Designing a minibinder against a radical SAM protein

A protein surface made of helix, strand and loop poses a mixed chemical problem. Its nonpolar side chains need partners of matching shape, while any polar group that a binder covers needs something to replace the water it gives up. The surface in this case belonged to a radical SAM family protein from Actinophytocola oryzae, and the binder was a 70-residue miniprotein.

The target sequence, possibly a single domain of the protein: MRNLSALGVRSIKLSGGEPTVRGDLPEIIHTIHDHGMHTVTTTNGIRIRPAVLDATERCGAEFKFSIHRPDRTNDDVLGIRSFDLIRANMATCVERGIRFGINSVVTADVTQLMAPMARFASVHGARKISFIP

The starting binder: QRYPLSREVAEAWAREGLGPIAIVELEPRPGVIRVTAYMRDESIPPRSGDIPTEEFSNAALIEVLRRLAQ

Computed backbone of the complex, before any changes:
């Protein structure tokens, strides 16, 4: 598979707060696409409105989900019961052909969590996973 | 249990010999897992190595990362 950067396509990373709650996010994604650029939306992955999914799919954009543990103990890291919702949204992306990656903030047990998280990413169809200390 | 402070994580990272590395990225490719290390010193380009998919483990990953940190 070819990297869009290798083809000269620039990427815009949307982050800061939770981009998916913006009412104008679908229009932003379309605008970036119309200028020949690629959108990567960073999100907690908990609630993604249908209009955001539609725009992401149509524009060939992708998500980057923030997930830190490979099971429901992820809820303890985030402080909110969300793991099943995040998995459901990953499954929706796979079903719709929407590409996504995972960002994981590594804990003090860094050497013990990277492989389990990488297996989790693979099982759920993520194209890549990034570990940030 | 509270999320560990980033300083504590950075110290654990350094104890494993990974101190020069800021970000680790893993990408499946045919037959391998590509490991990319983005260096703390932004003047150093990212470094990569591959681990055969059938050999992927925590130990294999740490060994590759230690080499990339050199």
């Amino acid at each position: 598979m070819r990297n869009l950067s290798a083809l000269g396509v620039r990427s815009i990373k949307l982050s800061g707060g939770e981009p998916t709650v913006r009412g104008d996010l679908p229009e932003i994604i379309h605008t970036i696409h119309d200028h020949g650029m690629h959108t990567v939306t960073t999100t907690n992955g908990i609630r993604i409105r249908p209009a955001v999914l539609d725009a992401t799919e149509r524009c060939g954009a992708e998500f980057k989900f923030s997930i830190h543990r490979p099971d429901r103990t992820n809820d303890d890291v985030l402080g909110i019961r969300s793991f099943d919702l995040i998995r459901a949204n990953m499954a929706t992306c796979v079903e719709r052909g929407i590409r996504f990656g995972i960002n994981s903030v590594v804990t003090a047990d860094v050497t013990q969590l990277m492989a389990p998280m990488a297996r989790f990413a693979s099982v759920h169809g993520a194209r890549k996973i990034s570990f940030i200390p | 249990q509270r999320y560990p402070l980033s300083r504590e994580v950075a110290e654990a990272w350094a104890r494993e010999g990974l101190g020069p590395i800021a970000i680790v990225e893993l990408e499946p490719r045919p037959g391998v897992i590509r490991v990319t290390a983005y260096m703390r010193d932004e003047s150093i380009p990212p470094r990569s190595g591959d681990i055969p998919t059938e050999e992927f483990s925590n130990a294999a990953l740490i060994e590759v990362l230690r080499r990339l940190a050199q």

Each mutant was made from the best design so far, called the parent, and every mutation was in the binder. All structures and outcomes here were computed from predictions of the interface, and none was measured.

Relative to the parent, Val9Leu was predicted to strongly disfavor complex formation. Val9, in the binder's first helix, had rested against the target's Val106 and Thr107, and with leucine there was no reliable placement of the binder. The longer side chain may have fitted poorly against that loop.

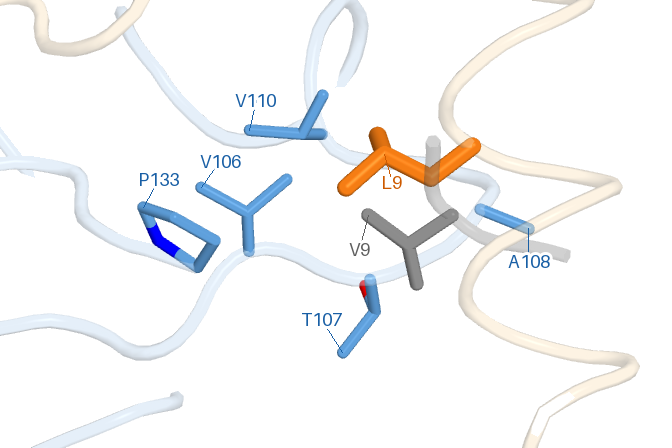
Val9Leu near target Val106 and Thr107, with the old side chain in gray, the new one in orange and target residues in blue. In every panel, a dashed line is a polar contact in that particular model; the text counts only contacts that most of the models share.

For Arg2Ser, Phe56Ala and Asn58Tyr together, the computed binding verdict was much worse. Arg2 had made no lasting contact, but Phe56, in a loop, had covered target Ala115 and Ala118, and Asn58, in the second helix, had hydrogen bonded to the target backbone at Thr111 and Ala115. No trustworthy complex emerged, and losing either set of interactions could have contributed.

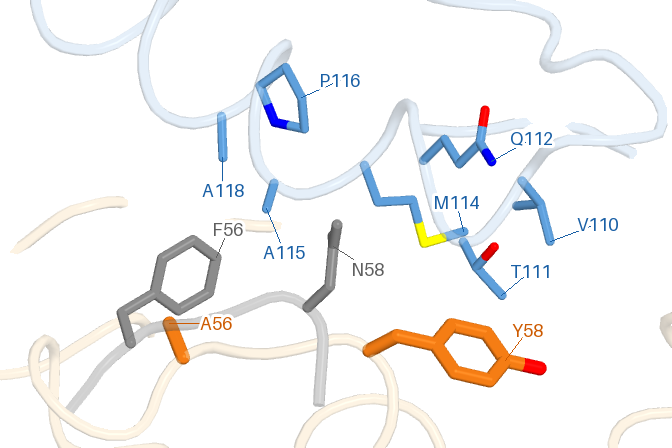
Asn58Tyr and Phe56Ala beside target Thr111, Gln112, Ala115 and Ala118.

Leu61Ile made the binder superior to its parent in predicted binding. Leucine in the second helix had touched target Met114, whereas isoleucine also reached Ala115, and the binder's Asn58 gained a hydrogen bond to the backbone of target Gln112. Moving the side chain's branch point probably let the helices sit more snugly together. This mutant became the parent.

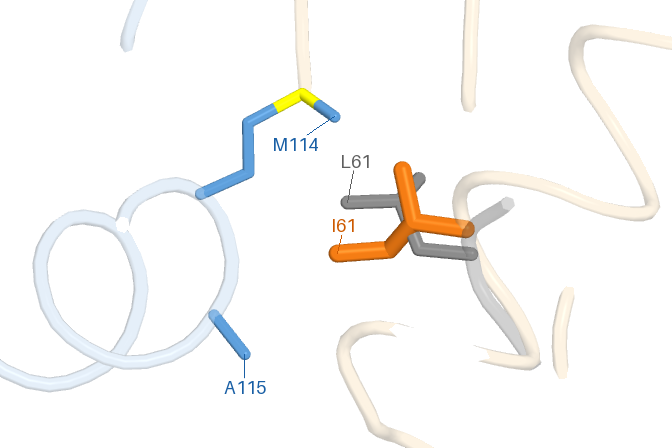
Leu61Ile with target Met114 and Ala115.

Val9Thr, Val24Ile and Phe56Tyr seemed to leave modelled complex formation about the same. Thr9 kept target Thr107 but lost Val106, while Ile24 preserved the first strand's backbone pairing with target Phe131 and added contact with Met114. Tyr56 lay against target Ala115 and Arg119, leaving Ala118. Gains and losses may have cancelled, and the parent stayed.

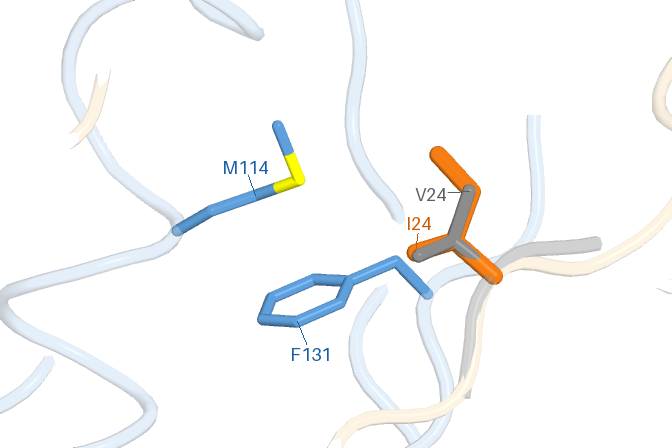
Val24Ile with target Met114 and Phe131.

With Ala22Asp, Glu25Ala and Leu65Phe, predicted binding worsened sharply. Position 22 remained at the fringe of the interface. Ala25 gave up glutamate's salt bridge to target Lys128 and hydrogen bond to Ser130, and Phe65, in the second helix, only grazed target Met114, where leucine had packed. The binder's Leu26 also lost its packing against target Ile129. No single mutation could be blamed.

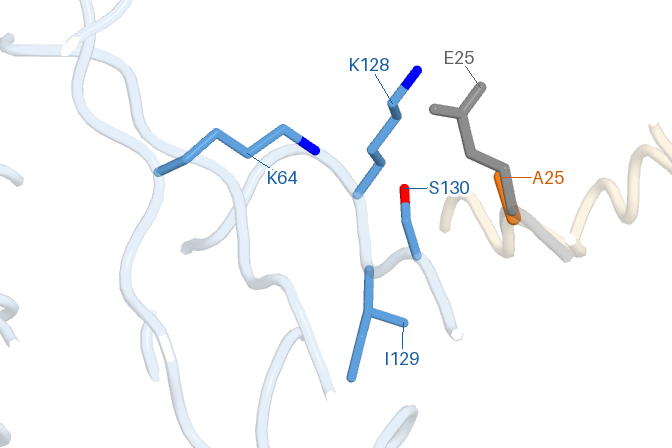
Glu25Ala near target Lys128, Ile129 and Ser130.

Ala22Arg, Glu27His and Asn58Leu gave a binder expected to be far inferior to the parent. Its position on the target was uncertain, leaving only the old contacts as clues. Ala22 had been peripheral, and Glu27 had leaned on target Lys128. Leucine cannot reproduce the hydrogen bonds between the Asn58 amide and the target backbone, a plausible cost that this mutant did not isolate.

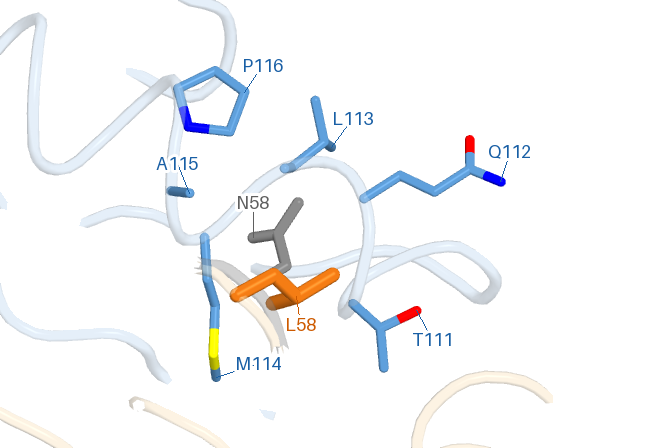
Asn58Leu beside target Thr111, Gln112 and Ala115.

Compared with the parent, Glu25Lys, Leu26Tyr and Ile61Met were predicted to disfavor the complex heavily. Lys25 lost the salt bridge to target Lys128, while Tyr26 kept its backbone pairing and reached target Met114 and Ala118. Met61 no longer touched target Ala115, and the binder's Leu65 came away from Met114. Looser packing along the second helix was one possible cause.

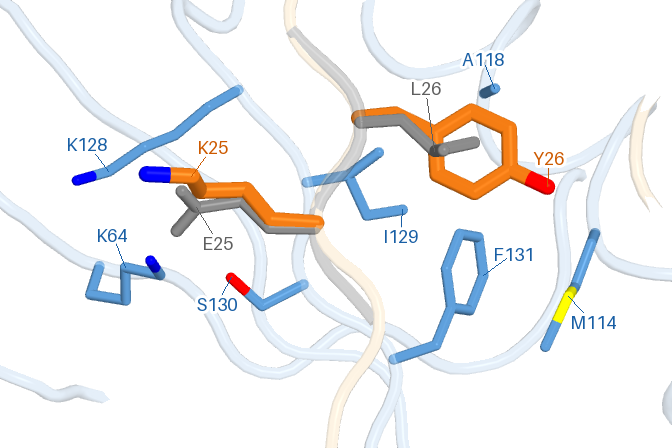
Leu26Tyr and Glu25Lys with target Met114, Ala118, Lys128 and Phe131.

For Glu25Arg alone, the computed verdict was steady, and the parent was retained. Arginine still lay along target Lys128, but it replaced a salt bridge with neighboring positive charges and lost the hydrogen bond to Ser130. Elsewhere, the binder's Glu8 met target Ala108. The salt bridge apparently mattered little, as often happens when water competes for charged groups.

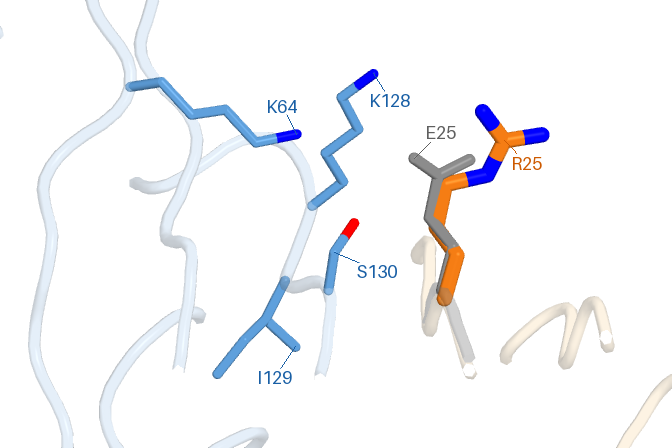
Glu25Arg near target Lys64, Lys128 and Ser130.

Leu26Phe left predicted binding on par with the parent and was not kept. The backbone hydrogen bond to target Ile129 survived, and the ring extended to Met114 and Ala118. Other contacts appeared at the edges, but the binder's Val24 stopped packing against target Phe131. The ring seemed to rearrange the packing without a net benefit.

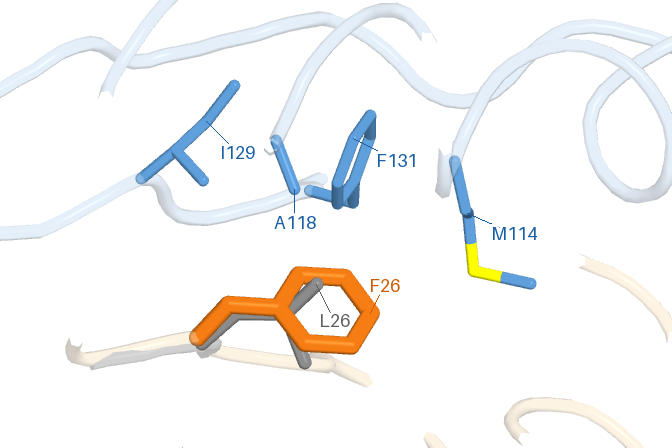
Leu26Phe among target Met114, Ala118, Ile129 and Phe131.

Relative to the parent, Asn58Met appeared to disfavor the modelled complex. Methionine lay against target Thr111, Gln112, Met114 and Ala115, but asparagine's hydrogen bonds to the backbone of that stretch were gone. As the only mutation, it suggested that nonpolar contact was a poor substitute for an amide that could satisfy those backbone groups.

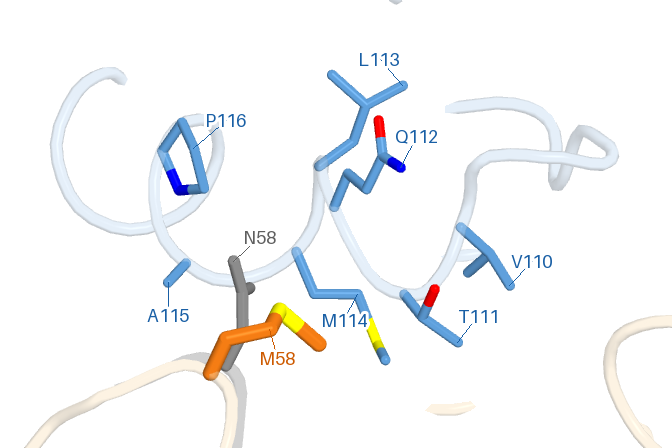
Asn58Met with target Thr111, Gln112, Met114 and Ala115.

For Pro28Phe, the predicted binding verdict was an improvement. Proline, in the first strand, had merely brushed target Arg127. Phenylalanine settled between the target's helix, at Ala118, Ala121 and Ser122, and the stretch from Ala126 to Ile129, and its backbone hydrogen bonded with that of Arg127. Proline lacks a backbone NH, so the mutation probably helped both by extending the strand pairing and by supplying a broad ring. It was carried forward.

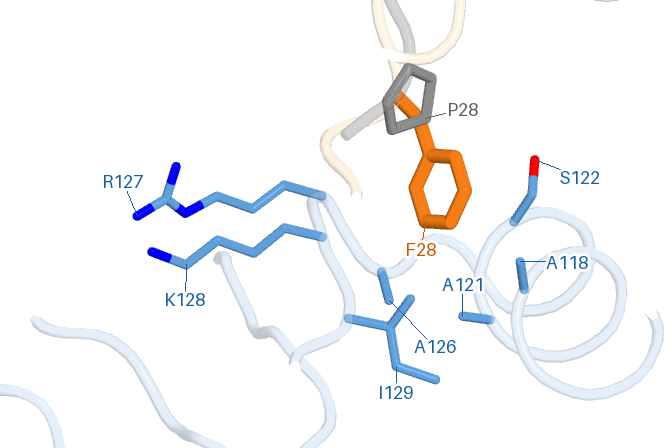
Pro28Phe with target Ala118, Ala121, Ser122, Arg127 and Ile129.

Gly49Arg produced a binder expected to be roughly equal to the new parent. Neither residue, on the third strand, made a persistent contact with the target, which presumably explained the indifference. The mutation was dropped.

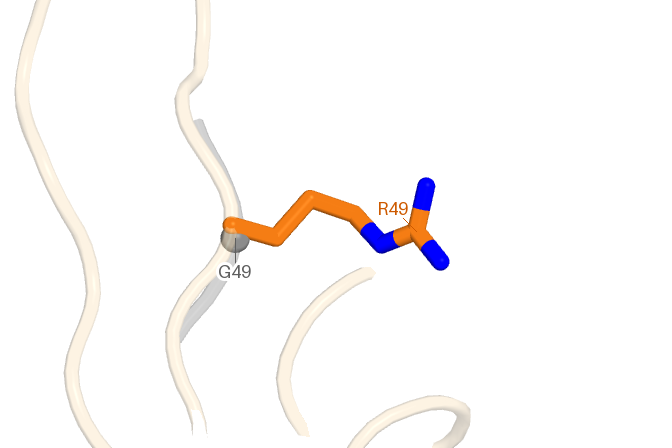
Gly49Arg, with no target residue near enough to draw.

Pro4Leu, Gly19Asp and Phe56Leu, all in loops, were predicted to favor complex formation over the parent. Leu4 just reached target Pro133, position 19 stayed out of contact, and Leu56 still covered target Ala115 and Ala118, though without the backbone hydrogen bond to Arg119. The binder's Asn58 lost its packing against Ala115. These contacts did not explain the gain, and all three mutations passed into the parent.

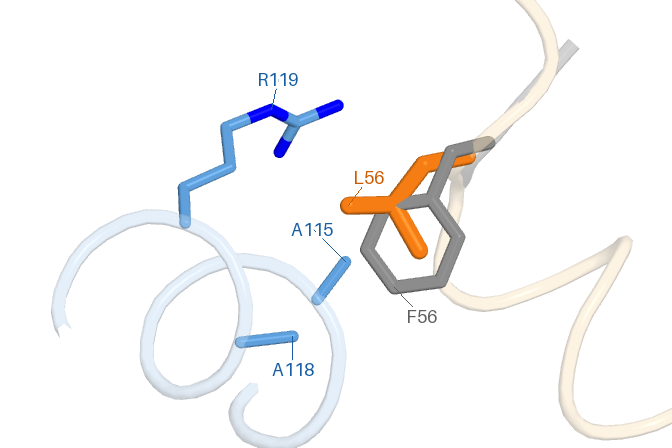
Phe56Leu beside target Ala115, Ala118 and Arg119.

With Glu8Asn, Trp13Tyr and Glu25Lys, computed binding held steady, and the parent was unchanged. In the first helix, position 8 still skimmed target Ala108, while the smaller ring of Tyr13 kept Val110 and lost Val106. Lys25 put a positive charge beside target Lys128, again suggesting that the salt bridge was dispensable.

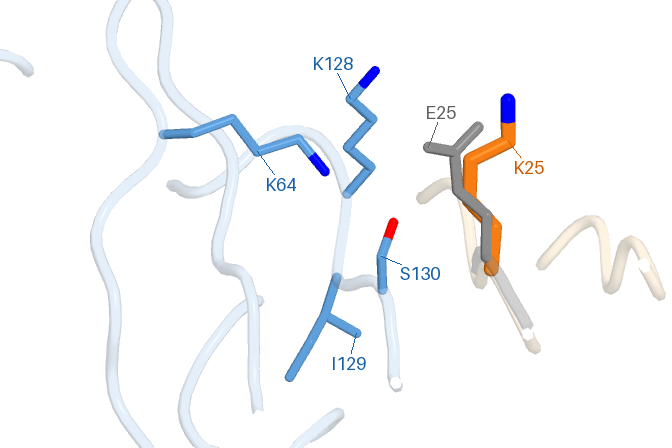
Glu25Lys near target Lys64, Lys128 and Ser130.

Phe28His, Asn58Asp and Leu65Tyr made the binder greatly inferior in predicted binding. His28 hydrogen bonded to the backbone of target Ala118 but lost the pairing with Arg127 and much of phenylalanine's packing. Asp58 kept hydrogen bonds to the target backbone at Met114 and Ala115 but lost those at Thr111 and Gln112, as might be expected of a carboxylate that cannot donate them. Tyr65 still touched target Met114. Either set of losses could have mattered.

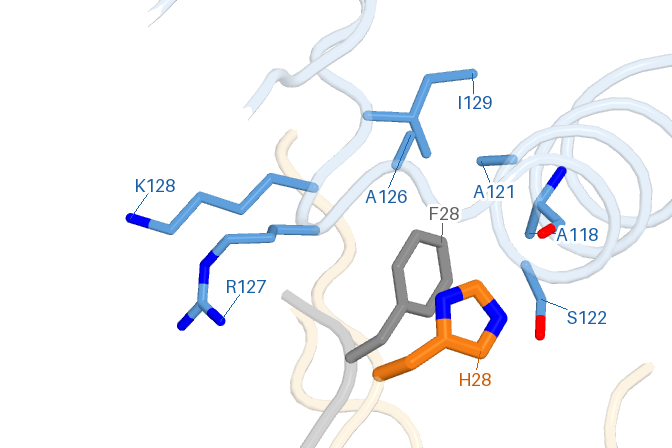
Phe28His with target Ala118, Ser122 and Arg127.

Against the parent, Glu16Leu, Glu25Lys and Leu26His seemed to strongly disfavor the computed complex. Leu16, in the first helix, retained contact with target Thr111, and Lys25 again sat near Lys128, an arrangement tolerated before. His26 kept its backbone pairing and lay against target Ile129 and Phe131. The contacts offered no clear explanation, although placing polar histidine among nonpolar side chains may have been costly.

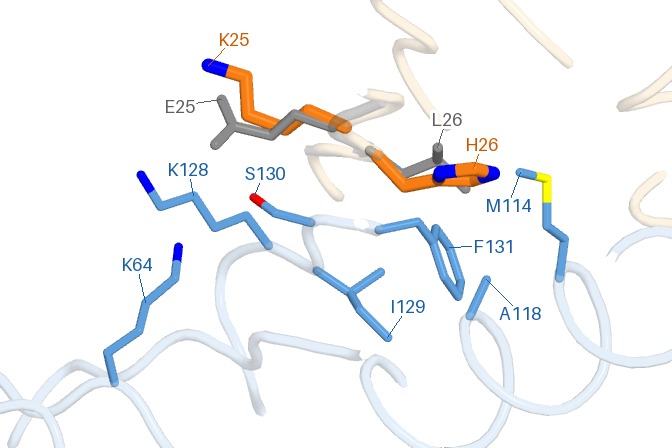
Leu26His and Glu25Lys with target Lys128, Ile129 and Phe131.

The predicted verdict on Glu27Gln was essentially no change, and it was not adopted. Both side chains, on the first strand, made only glancing contact with target Arg127 and Lys128, so the negative charge had probably contributed little.

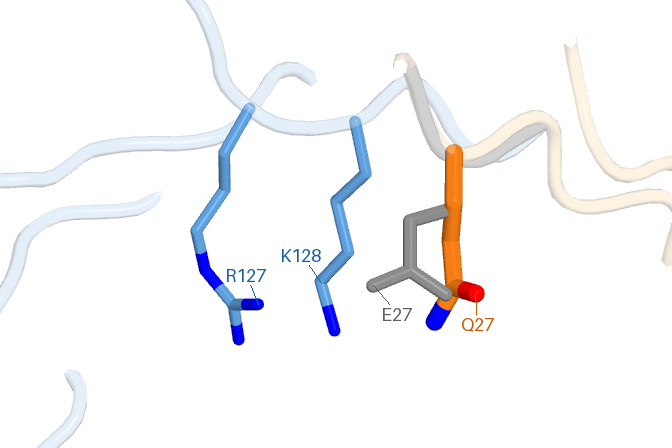
Glu27Gln beside target Arg127 and Lys128.

Val24Asn, Glu25Tyr and Phe28Tyr yielded a binder expected to be far inferior to the parent. No dependable bound arrangement was found. Val24 had packed against target Phe131, Glu25 had paired with Lys128, and Phe28 had nestled between the target's helix and strand. Added polarity at position 24 or 28, or a ring at 25, might have been responsible.

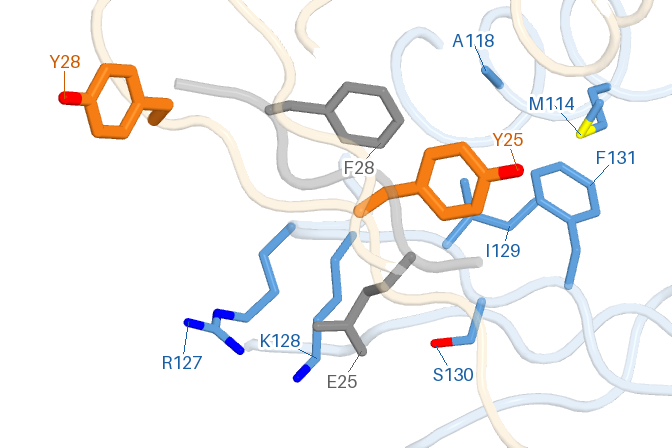
Glu25Tyr and Phe28Tyr, laid onto the parent's pose, near target Ala118, Arg127, Lys128 and Ser130.

The best design overall carried Pro4Leu, Gly19Asp, Pro28Phe, Phe56Leu and Leu61Ile. It had a confidently modelled interface and was predicted to bind far better than the starting binder.

Its sequence: QRYLLSREVAEAWAREGLDPIAIVELEFRPGVIRVTAYMRDESIPPRSGDIPTEELSNAAIIEVLRRLAQ

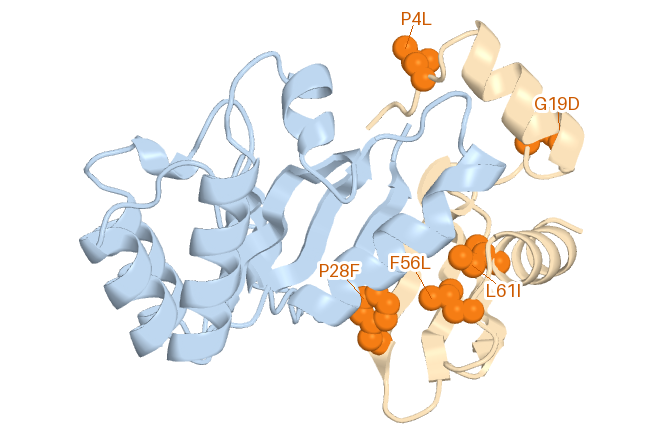
The final complex, with the target in pale blue, the binder in pale orange and side chains that differ from the start as orange spheres.

The predictions favored a binder whose strand paired, through positions 24, 26 and 28, with the target backbone at Phe131, Ile129 and Arg127. Nonpolar side chains suited that strand: valine or isoleucine at 24, leucine or phenylalanine at 26, and phenylalanine at 28. Against the target's helix, they favored asparagine at binder position 58 for its hydrogen bonds and isoleucine at 61, flanked by leucines at 56 and 65. The binder's Val9 and Trp13 covered the target's Val106, Thr107 and Val110, while charge at binder positions 25 and 27 mattered little.

The clearest things to avoid were leucine at binder position 9 and methionine in place of the amide at 58. Polar replacements at 24, 26 and 28 and aromatic rings at 65 also looked unfavorable, though they were only tried alongside other mutations. In these models, the target was best served by satisfied backbone hydrogen bonds with closely fitted nonpolar side chains around them.